# Design review: a minibinder against thioredoxin

The target was thioredoxin.

Target sequence: MVKHINQDEFEKEVLNEEGVVVVDFFATWCGPCKMLAPVLDEVQDEMKNVKIVKIDIDENSDKAYEYGVKNIPTIKIFKNGEEITTNVGFVPKNLLKEMIEKTL

Starting binder sequence: MTAKEVIEYVAKFKTEEEQVKQMEILVEKDPAFFDKQMGNPVLSYSKEDRKEMLEVFLKYLKKEYLQ

Predicted starting complex, target first:
Amino acid sequence: MVKHINQDEFEKEVLNEEGVVVVDFFATWCGPCKMLAPVLDEVQDEMKNVKIVKIDIDENSDKAYEYGVKNIPTIKIFKNGEEITTNVGFVPKNLLKEMIEKTL
Amino acid sequence: MTAKEVIEYVAKFKTEEEQVKQMEILVEKDPAFFDKQMGNPVLSYSKEDRKEMLEVFLKYLKKEYLQ
Repeated sequence: MVKHINQDEFEKEVLNEEGVVVVDFFATWCGPCKMLAPVLDEVQDEMKNVKIVKIDIDENSDKAYEYGVKNIPTIKIFKNGEEITTNVGFVPKNLLKEMIEKTL
Repeated sequence: MTAKEVIEYVAKFKTEEEQVKQMEILVEKDPAFFDKQMGNPVLSYSKEDRKEMLEVFLKYLKKEYLQ
């Protein structure tokens, strides 16, 4: 199961993490976000060399604003604390795995 | 069209494979509905990726409207 983080944990869990971190900016009321949740669980199960975390934009609005998250879900992939790529909207498992693999 | 109408229609077909095929037909008829549900232009994805997206959407709709 993919870990939920808050904005106080973002520096430690994302920015100070060596390697690839996938961050899902979501909200509990969001249908496409609910569709994406099991996809993230499957990807985390299949790819042990990547860290996947989720952050709720309603509970962490300052962080969502800081990263320019205007639509949800938004996936941002970080490598060694640097934002590499962004995907807005639902993304299927195979495409997400391809996006992650390009950052490795 | 509405999410409830979509699931009520496709659920009439016997297998999930057939239900996804019918959903692919609906994508061609009303891509705007699916674009909104996915957050991106659904027709801009490859056929294989779109099929996976619709498989996930079908499971979501069954959870929301049938169970």

Nothing was measured in the lab, and every structure and change in binding described here is a computed prediction.

## The helix 3 contact and the loop beside it

Design 1 gave the starting binder M38W, N40T, F57I and Y60H, and was predicted to bind far worse. Binder Met38 had rested on target Met35 and Phe90, sharing a backbone hydrogen bond with the latter, while binder Asn40 bonded to the target's Val88 backbone. Binder Phe57 and Tyr60 had also covered Met35. The variant could not be placed reliably, and no single swap could be blamed.

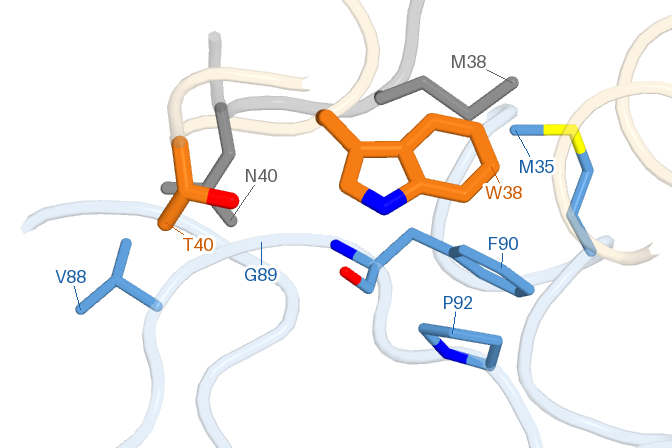
M38W and N40T near target Met35, Val88 and Phe90, with old side chains in gray, new ones in orange and target residues in blue. Dashes in these pictures mark polar contacts in a single prediction; the text counts only contacts that most of the models share.

For design 2, modeling suggested that upon M38F the binder gained affinity. Phenylalanine kept methionine's contacts with target Met35 and Phe90, including the backbone hydrogen bond. Since the partners were unchanged, a rigid ring probably fitted this nonpolar patch better than a flexible chain. Design 2 became the parent, the best design so far and the base for further swaps.

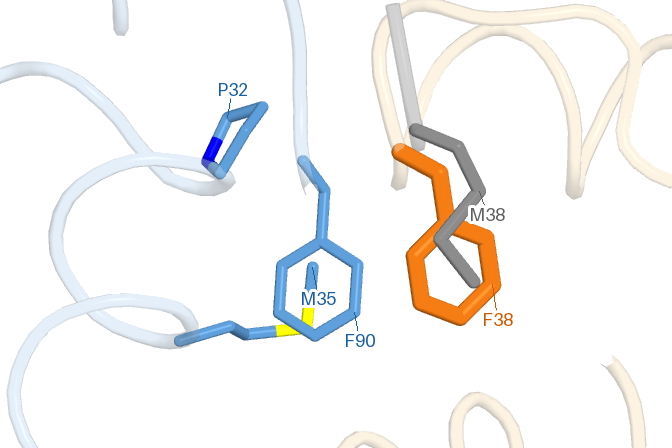
M38F beside target Pro32, Met35 and Phe90.

Swapped into the parent, Q37M, F38M and Y60E (design 3) severely impaired predicted binding. Binder Gln37 had only grazed target Pro32 and Met35, whereas binder Tyr60 had lain against target Lys34 and Met35. No dependable pose emerged, plausibly because two rings were taken off Met35 at once.

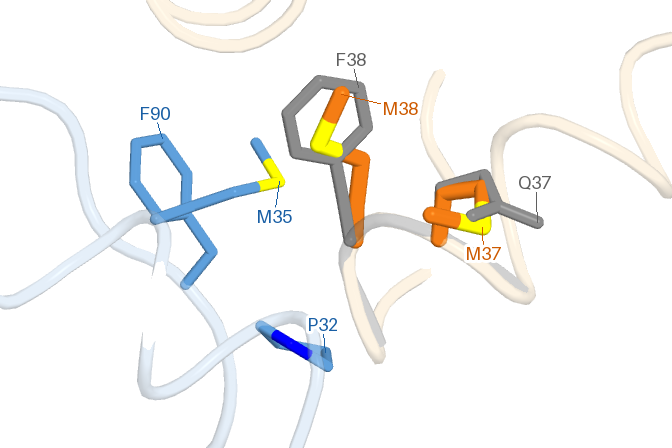
F38M and Q37M beside target Pro32, Met35 and Phe90.

In design 4, the V42P, Y45K and D49L variant, the computed association was much weaker than in the parent. Binder Val42 had made no lasting contact, but binder Tyr45 had touched target Leu95 and bonded to the Phe90 backbone, and binder Asp49 had sat against target Pro92. The new arrangement was uncertain. Losing the tyrosine or constraining the loop with proline could each have contributed.

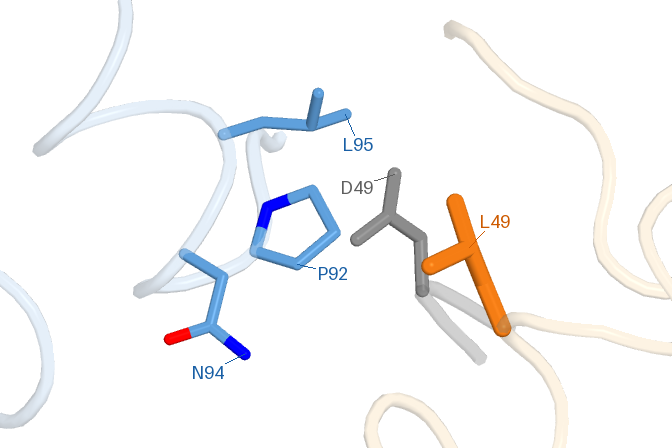
D49L near target Pro92, Asn94 and Leu95.

Predicted affinity following F38L and E52K (design 5) fell far below the parent's. Binder Glu52, in helix 4, had accepted hydrogen bonds from the backbone of target Lys93 and Asn94. These residues begin a helix, where exposed amide groups suit a carboxylate and offer lysine little. That mismatch may explain why the binder found no settled position, although it had also lost its Phe38 ring.

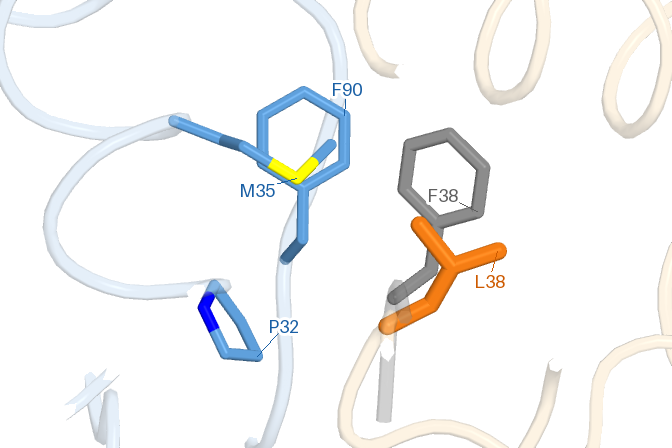
F38L beside target Pro32, Met35 and Phe90.

## Along helix 4

The model's output for A32E, D49Y and Y60F (design 6) was improved binding. Where binder Asp49 had met only target Pro92, tyrosine also reached Asn94 and Leu95 and hydrogen-bonded to Glu98. Binder Phe60 stayed on target Lys34 and Met35, and binder position 32 remained off the interface.

Elsewhere, binder Asn40 gained a hydrogen bond to the target's Phe90 backbone and binder Glu52 engaged target Asn94 more fully, while binder Val56 left target Met35. The tyrosine's reach was a plausible source of the gain, though it was not tested alone. All three swaps passed into the new parent.

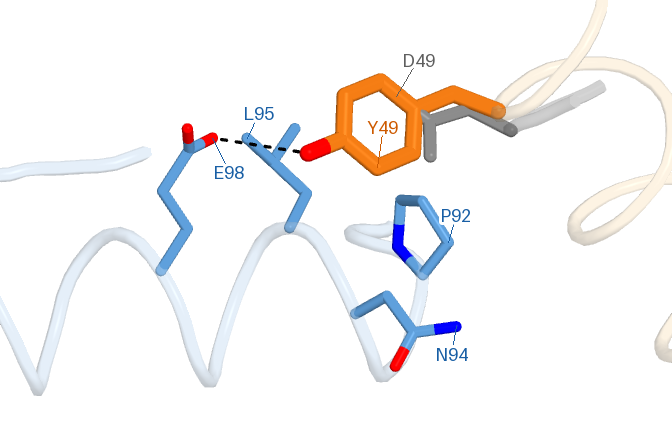
D49Y with target Pro92, Asn94, Leu95 and Glu98.

Given N40A, Y49K and V56A (design 7), the binder was expected to bind worse. Binder Lys49 retained only target Leu95 among the tyrosine's partners. Binder Ala40 gave up the hydrogen bonds to the target backbone at Val88 and Phe90, while binder Ala56 still touched Phe90. The changes spread: binder Glu52 lost its bonds to the target backbone, and binder Tyr45 came off Leu95.

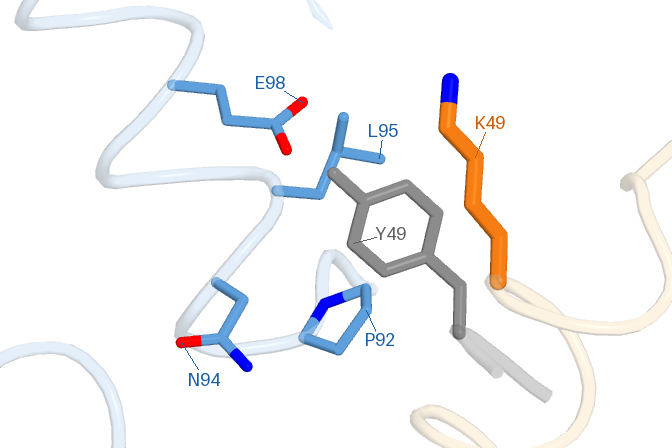
Y49K with target Pro92, Asn94, Leu95 and Glu98.

Modeling suggested that upon F38M and E52F (design 8) the binder lost a great deal of affinity. The first swap undid an earlier gain, and the second put a ring incapable of the same hydrogen bonds where glutamate had met target Lys93 and Asn94. The resulting complex was too uncertain to interpret.

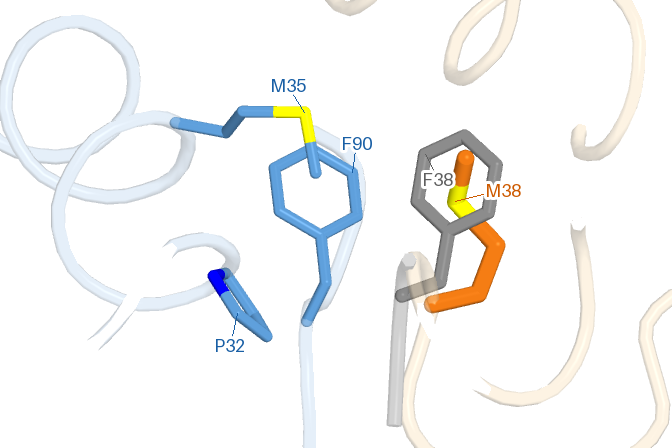
F38M near target Pro32, Met35 and Phe90, with the variant laid onto the parent's pose.

Introduced into the parent, K36T, E52K, F57L and F60I (design 9) sharply reduced modeled binding. Binder Lys36 had merely brushed target Pro32. The likelier causes were the charge reversal at binder position 52 and the removal of two helix 4 rings from target Met35, but there was no trustworthy structure to check this against.

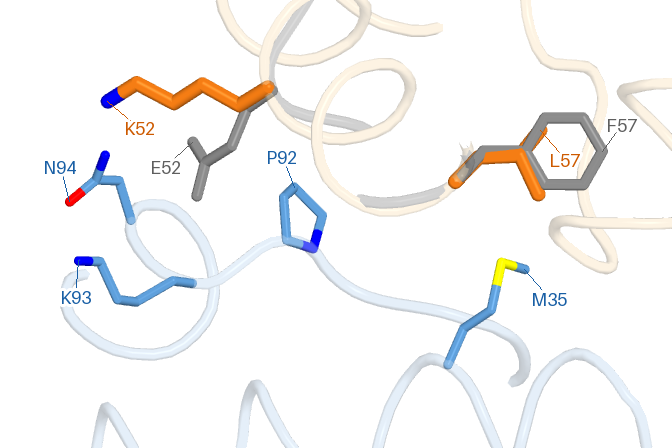
E52K and F57L near target Met35, Pro92, Lys93 and Asn94, with the variant overlaid on the parent's pose.

## The binder loop facing target Val88 to Phe90

In design 10, carrying G39D, N40E, Y49K and F60Y, the predicted hold on the target was far weaker than the parent's. Binder Gly39 and Asn40 had lain along target Val88 and Gly89, a stretch that offers adjacent acids no countercharge. The broad contact of binder Tyr49 was also removed. Either could have mattered, and the model settled on no clear binding mode.

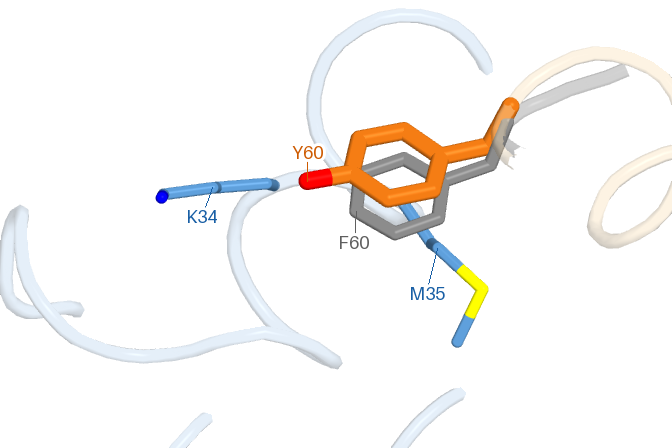
F60Y near target Lys34 and Met35, with the variant superimposed on the parent's pose.

Computed affinity following E32D, F38M, N40Q and F60Y (design 11) decreased relative to the parent. Binder Met38 held on to target Phe90 but not Met35, and binder Gln40 bonded to the target backbone at Phe90 but not Val88. Binder Tyr49 also slipped off target Pro92. Contacts at binder positions 32 and 60 were unchanged, which pointed tentatively to the other two swaps.

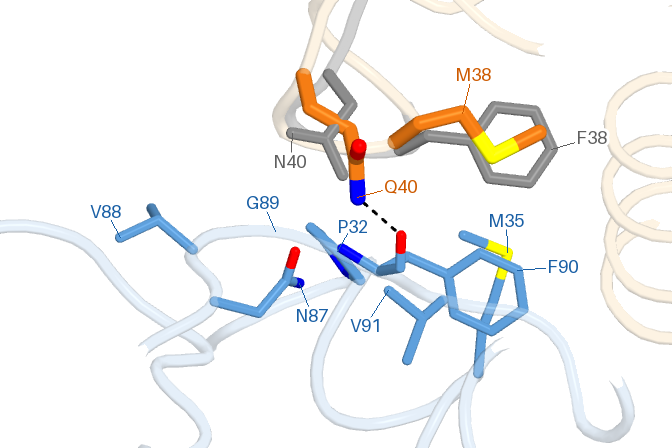
F38M and N40Q with target Met35, Val88, Gly89 and Phe90.

For N40A and V56A (design 12), the model returned improved binding. Binder Ala40 only skimmed target Val88 to Phe90, without asparagine's hydrogen bonds, and binder Ala56 touched Phe90 as valine had. These contacts did not explain the gain. However, design 7 differed from this one only by Y49K, so lysine in place of tyrosine accounted for its poorer result. Both alanines were carried forward in the new parent.

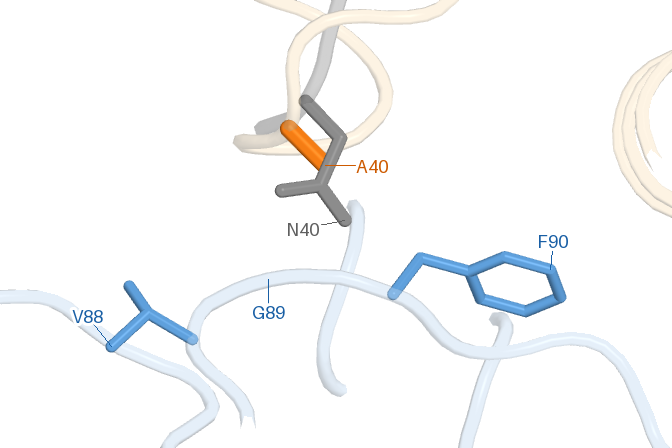
N40A beside target Val88, Gly89 and Phe90.

## Around target Phe90 and Pro92 to Leu95

With F38N and E52T (design 13), the binder was predicted to bind much worse. Asparagine brought a small polar group to the nonpolar patch of target Met35 and Phe90, and threonine was probably too short to reproduce glutamate's bonds to target Lys93 and Asn94. The binder's placement was left unresolved.

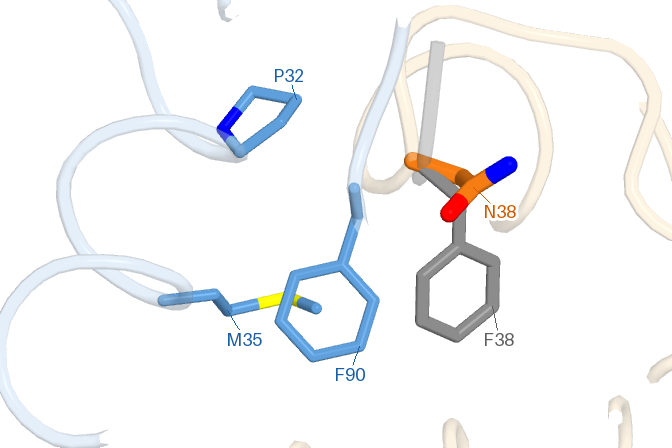
F38N beside target Pro32, Met35 and Phe90.

Upon Y45K and Y49E (design 14), modeling indicated a loss of affinity. Binder position 45 let go of target Leu95, and binder Glu49 touched only that leucine, losing target Pro92, Asn94 and Glu98. An acid may also have been unwelcome near Glu98. A new salt bridge from binder Lys59 to target Glu42 apparently did not compensate.

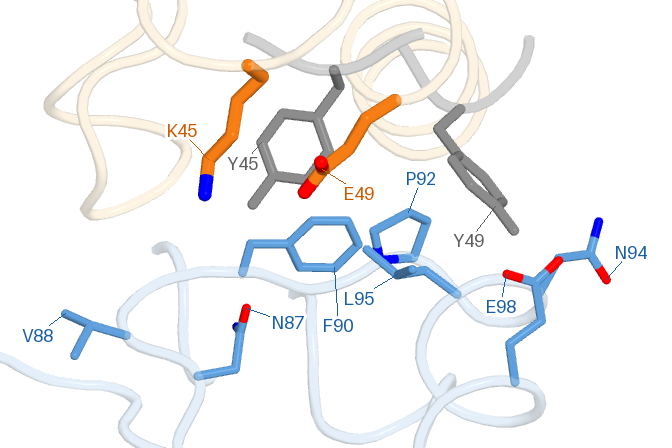
Y49E and Y45K with target Phe90, Pro92, Asn94, Leu95 and Glu98.

Placed in the parent, A40M and A56F (design 15) greatly impaired predicted binding. Yet both side chains made fuller contact: binder Met40 leaned on target Gly89, and binder Phe56 reached target Met35, Pro38 and Val39 as well as Phe90. Binder Tyr45 gained a hydrogen bond to target Asn87, while binder Phe60 lost target Lys34. The contacts alone did not account for so large a drop, though the added bulk may have strained the fit.

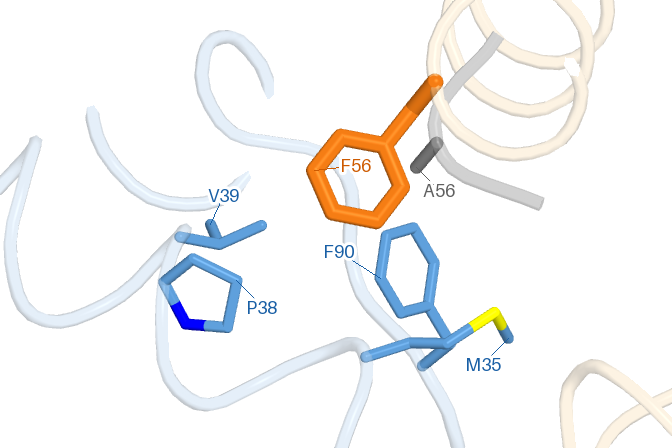
A56F among target Met35, Pro38, Val39 and Phe90.

In the A40N and E52M variant, design 16, the modeled interaction was far weaker than in the parent. Earlier parents had docked with asparagine at binder position 40, so suspicion fell mainly on E52M. Methionine has about glutamate's reach but lacks the carboxylate that bonded to target Lys93 and Asn94. No convincing complex was obtained.

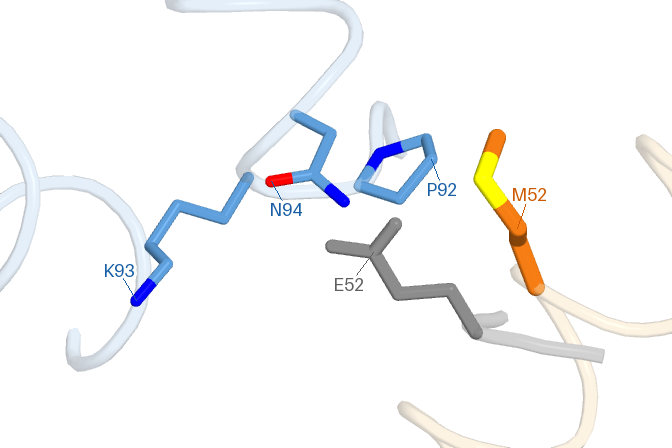
E52M near target Pro92, Lys93 and Asn94.

Expected affinity following Y49F and E52R (design 17) dropped steeply from the parent's. The first swap removed the hydroxyl available to target Glu98, and the second put a positive hydrogen-bond donor opposite the target's Lys93 and Asn94 backbone amides. The latter seemed the greater mismatch, although the pose was too doubtful to confirm it.

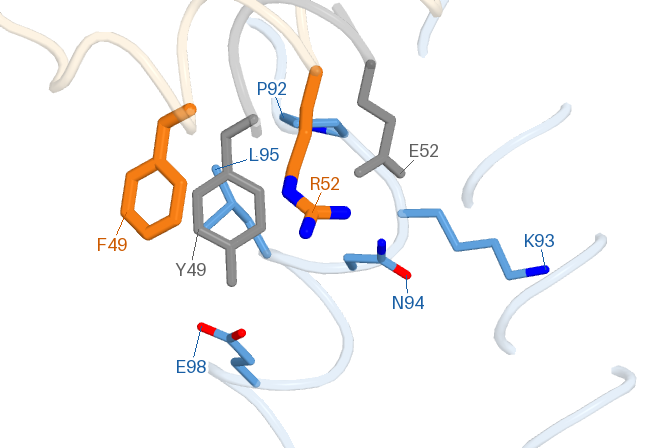
Y49F and E52R with target Pro92, Lys93, Asn94, Leu95 and Glu98.

## The middle of helix 4 and the neighboring loop

The prediction for M23L, L43K, M53Y and F57Y (design 18) was improved binding. Binder Met53 had touched target Phe90 and Pro92, and tyrosine extended that footprint to Val91 and Leu95. Binder Tyr57 stayed on target Met35, while binder positions 23 and 43 had no stable contact before or after.

Salt bridges appeared from binder Lys59 to target Glu42 and from binder Glu64 to target Lys34. Meanwhile, binder Tyr45 left target Leu95, and binder Tyr49 left target Pro92 and Asn94. Wider nonpolar coverage by binder Tyr53 may have helped, but no variant isolated it. All four swaps entered the new parent.

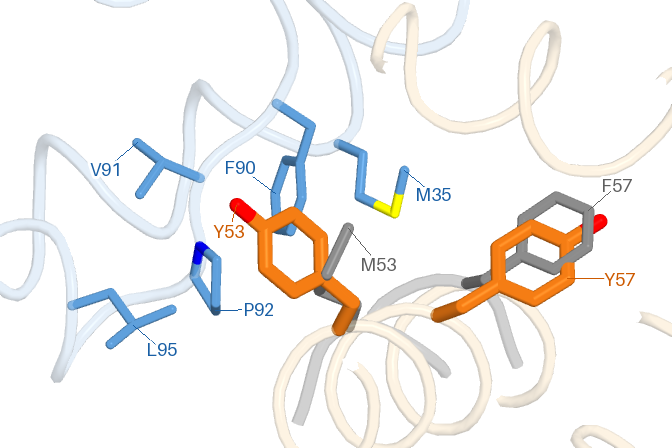
M53Y and F57Y with target Met35, Phe90, Val91, Pro92 and Leu95.

Given G39D, Y45K and Y57M (design 19), the binder was predicted to bind far worse. Binder Tyr45 no longer had a regular partner, but binder Tyr57 had covered target Met35, and binder Gly39 had sat just within reach of target Pro32, Val88 and Gly89. Aspartate may have crowded that spot or buried a charge there, though the model could not position the variant with any certainty.

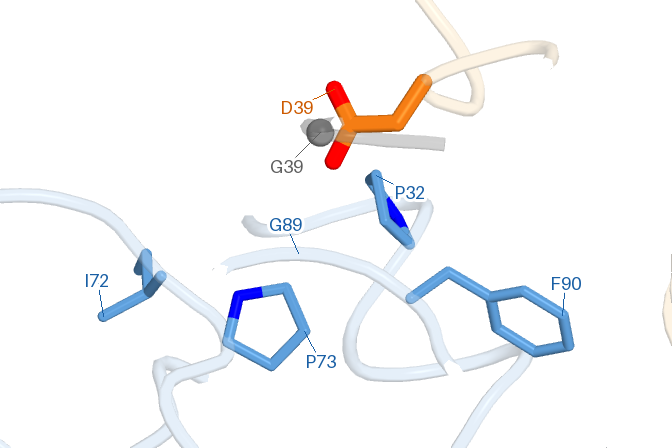
G39D near target Pro32, Ile72, Pro73, Gly89 and Phe90.

## The interface as a whole

Design 18 was the best overall, with a confidently modeled interface and far better predicted binding than the starting binder. It carried M23L, A32E, M38F, N40A, L43K, D49Y, M53Y, V56A, F57Y and Y60F.

Final binder sequence: MTAKEVIEYVAKFKTEEEQVKQLEILVEKDPEFFDKQFGAPVKSYSKEYRKEYLEAYLKFLKKEYLQ

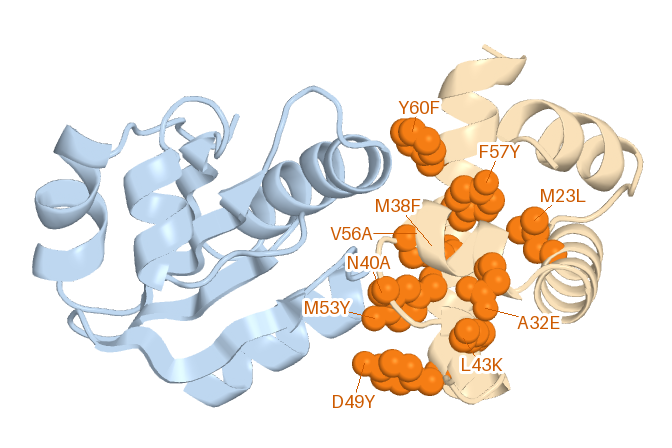
The whole final complex, with the target in pale blue, the binder in pale orange and side chains that differ from the start as orange spheres.

The predictions favored aromatic cover over the target's nonpolar surface from Met35 across Phe90 to Leu95. The best-isolated preferences were binder Phe38 over methionine, against target Met35 and Phe90, and binder Tyr49 over lysine, beside target Leu95. Binder Tyr53, Tyr57 and Phe60 completed that cover, though each arrived with other swaps. The favored polar anchor was binder Glu52 at the start of the target helix around Asn94, accompanied by salt bridges from binder Lys59 and Glu64 to target Glu42 and Lys34. At binder positions 40 and 56, a pair of alanines did best.

The predictions argued against joint bulk at binder positions 40 and 56, a charged replacement for Tyr49, and stripping rings from target Met35. Designs with aspartate at binder position 39 or lysine at 45 also fared poorly, although neither swap was tried alone. The most consistent warning concerned binder Glu52: its replacements always came with other swaps, but every design that lost it was predicted to bind far worse.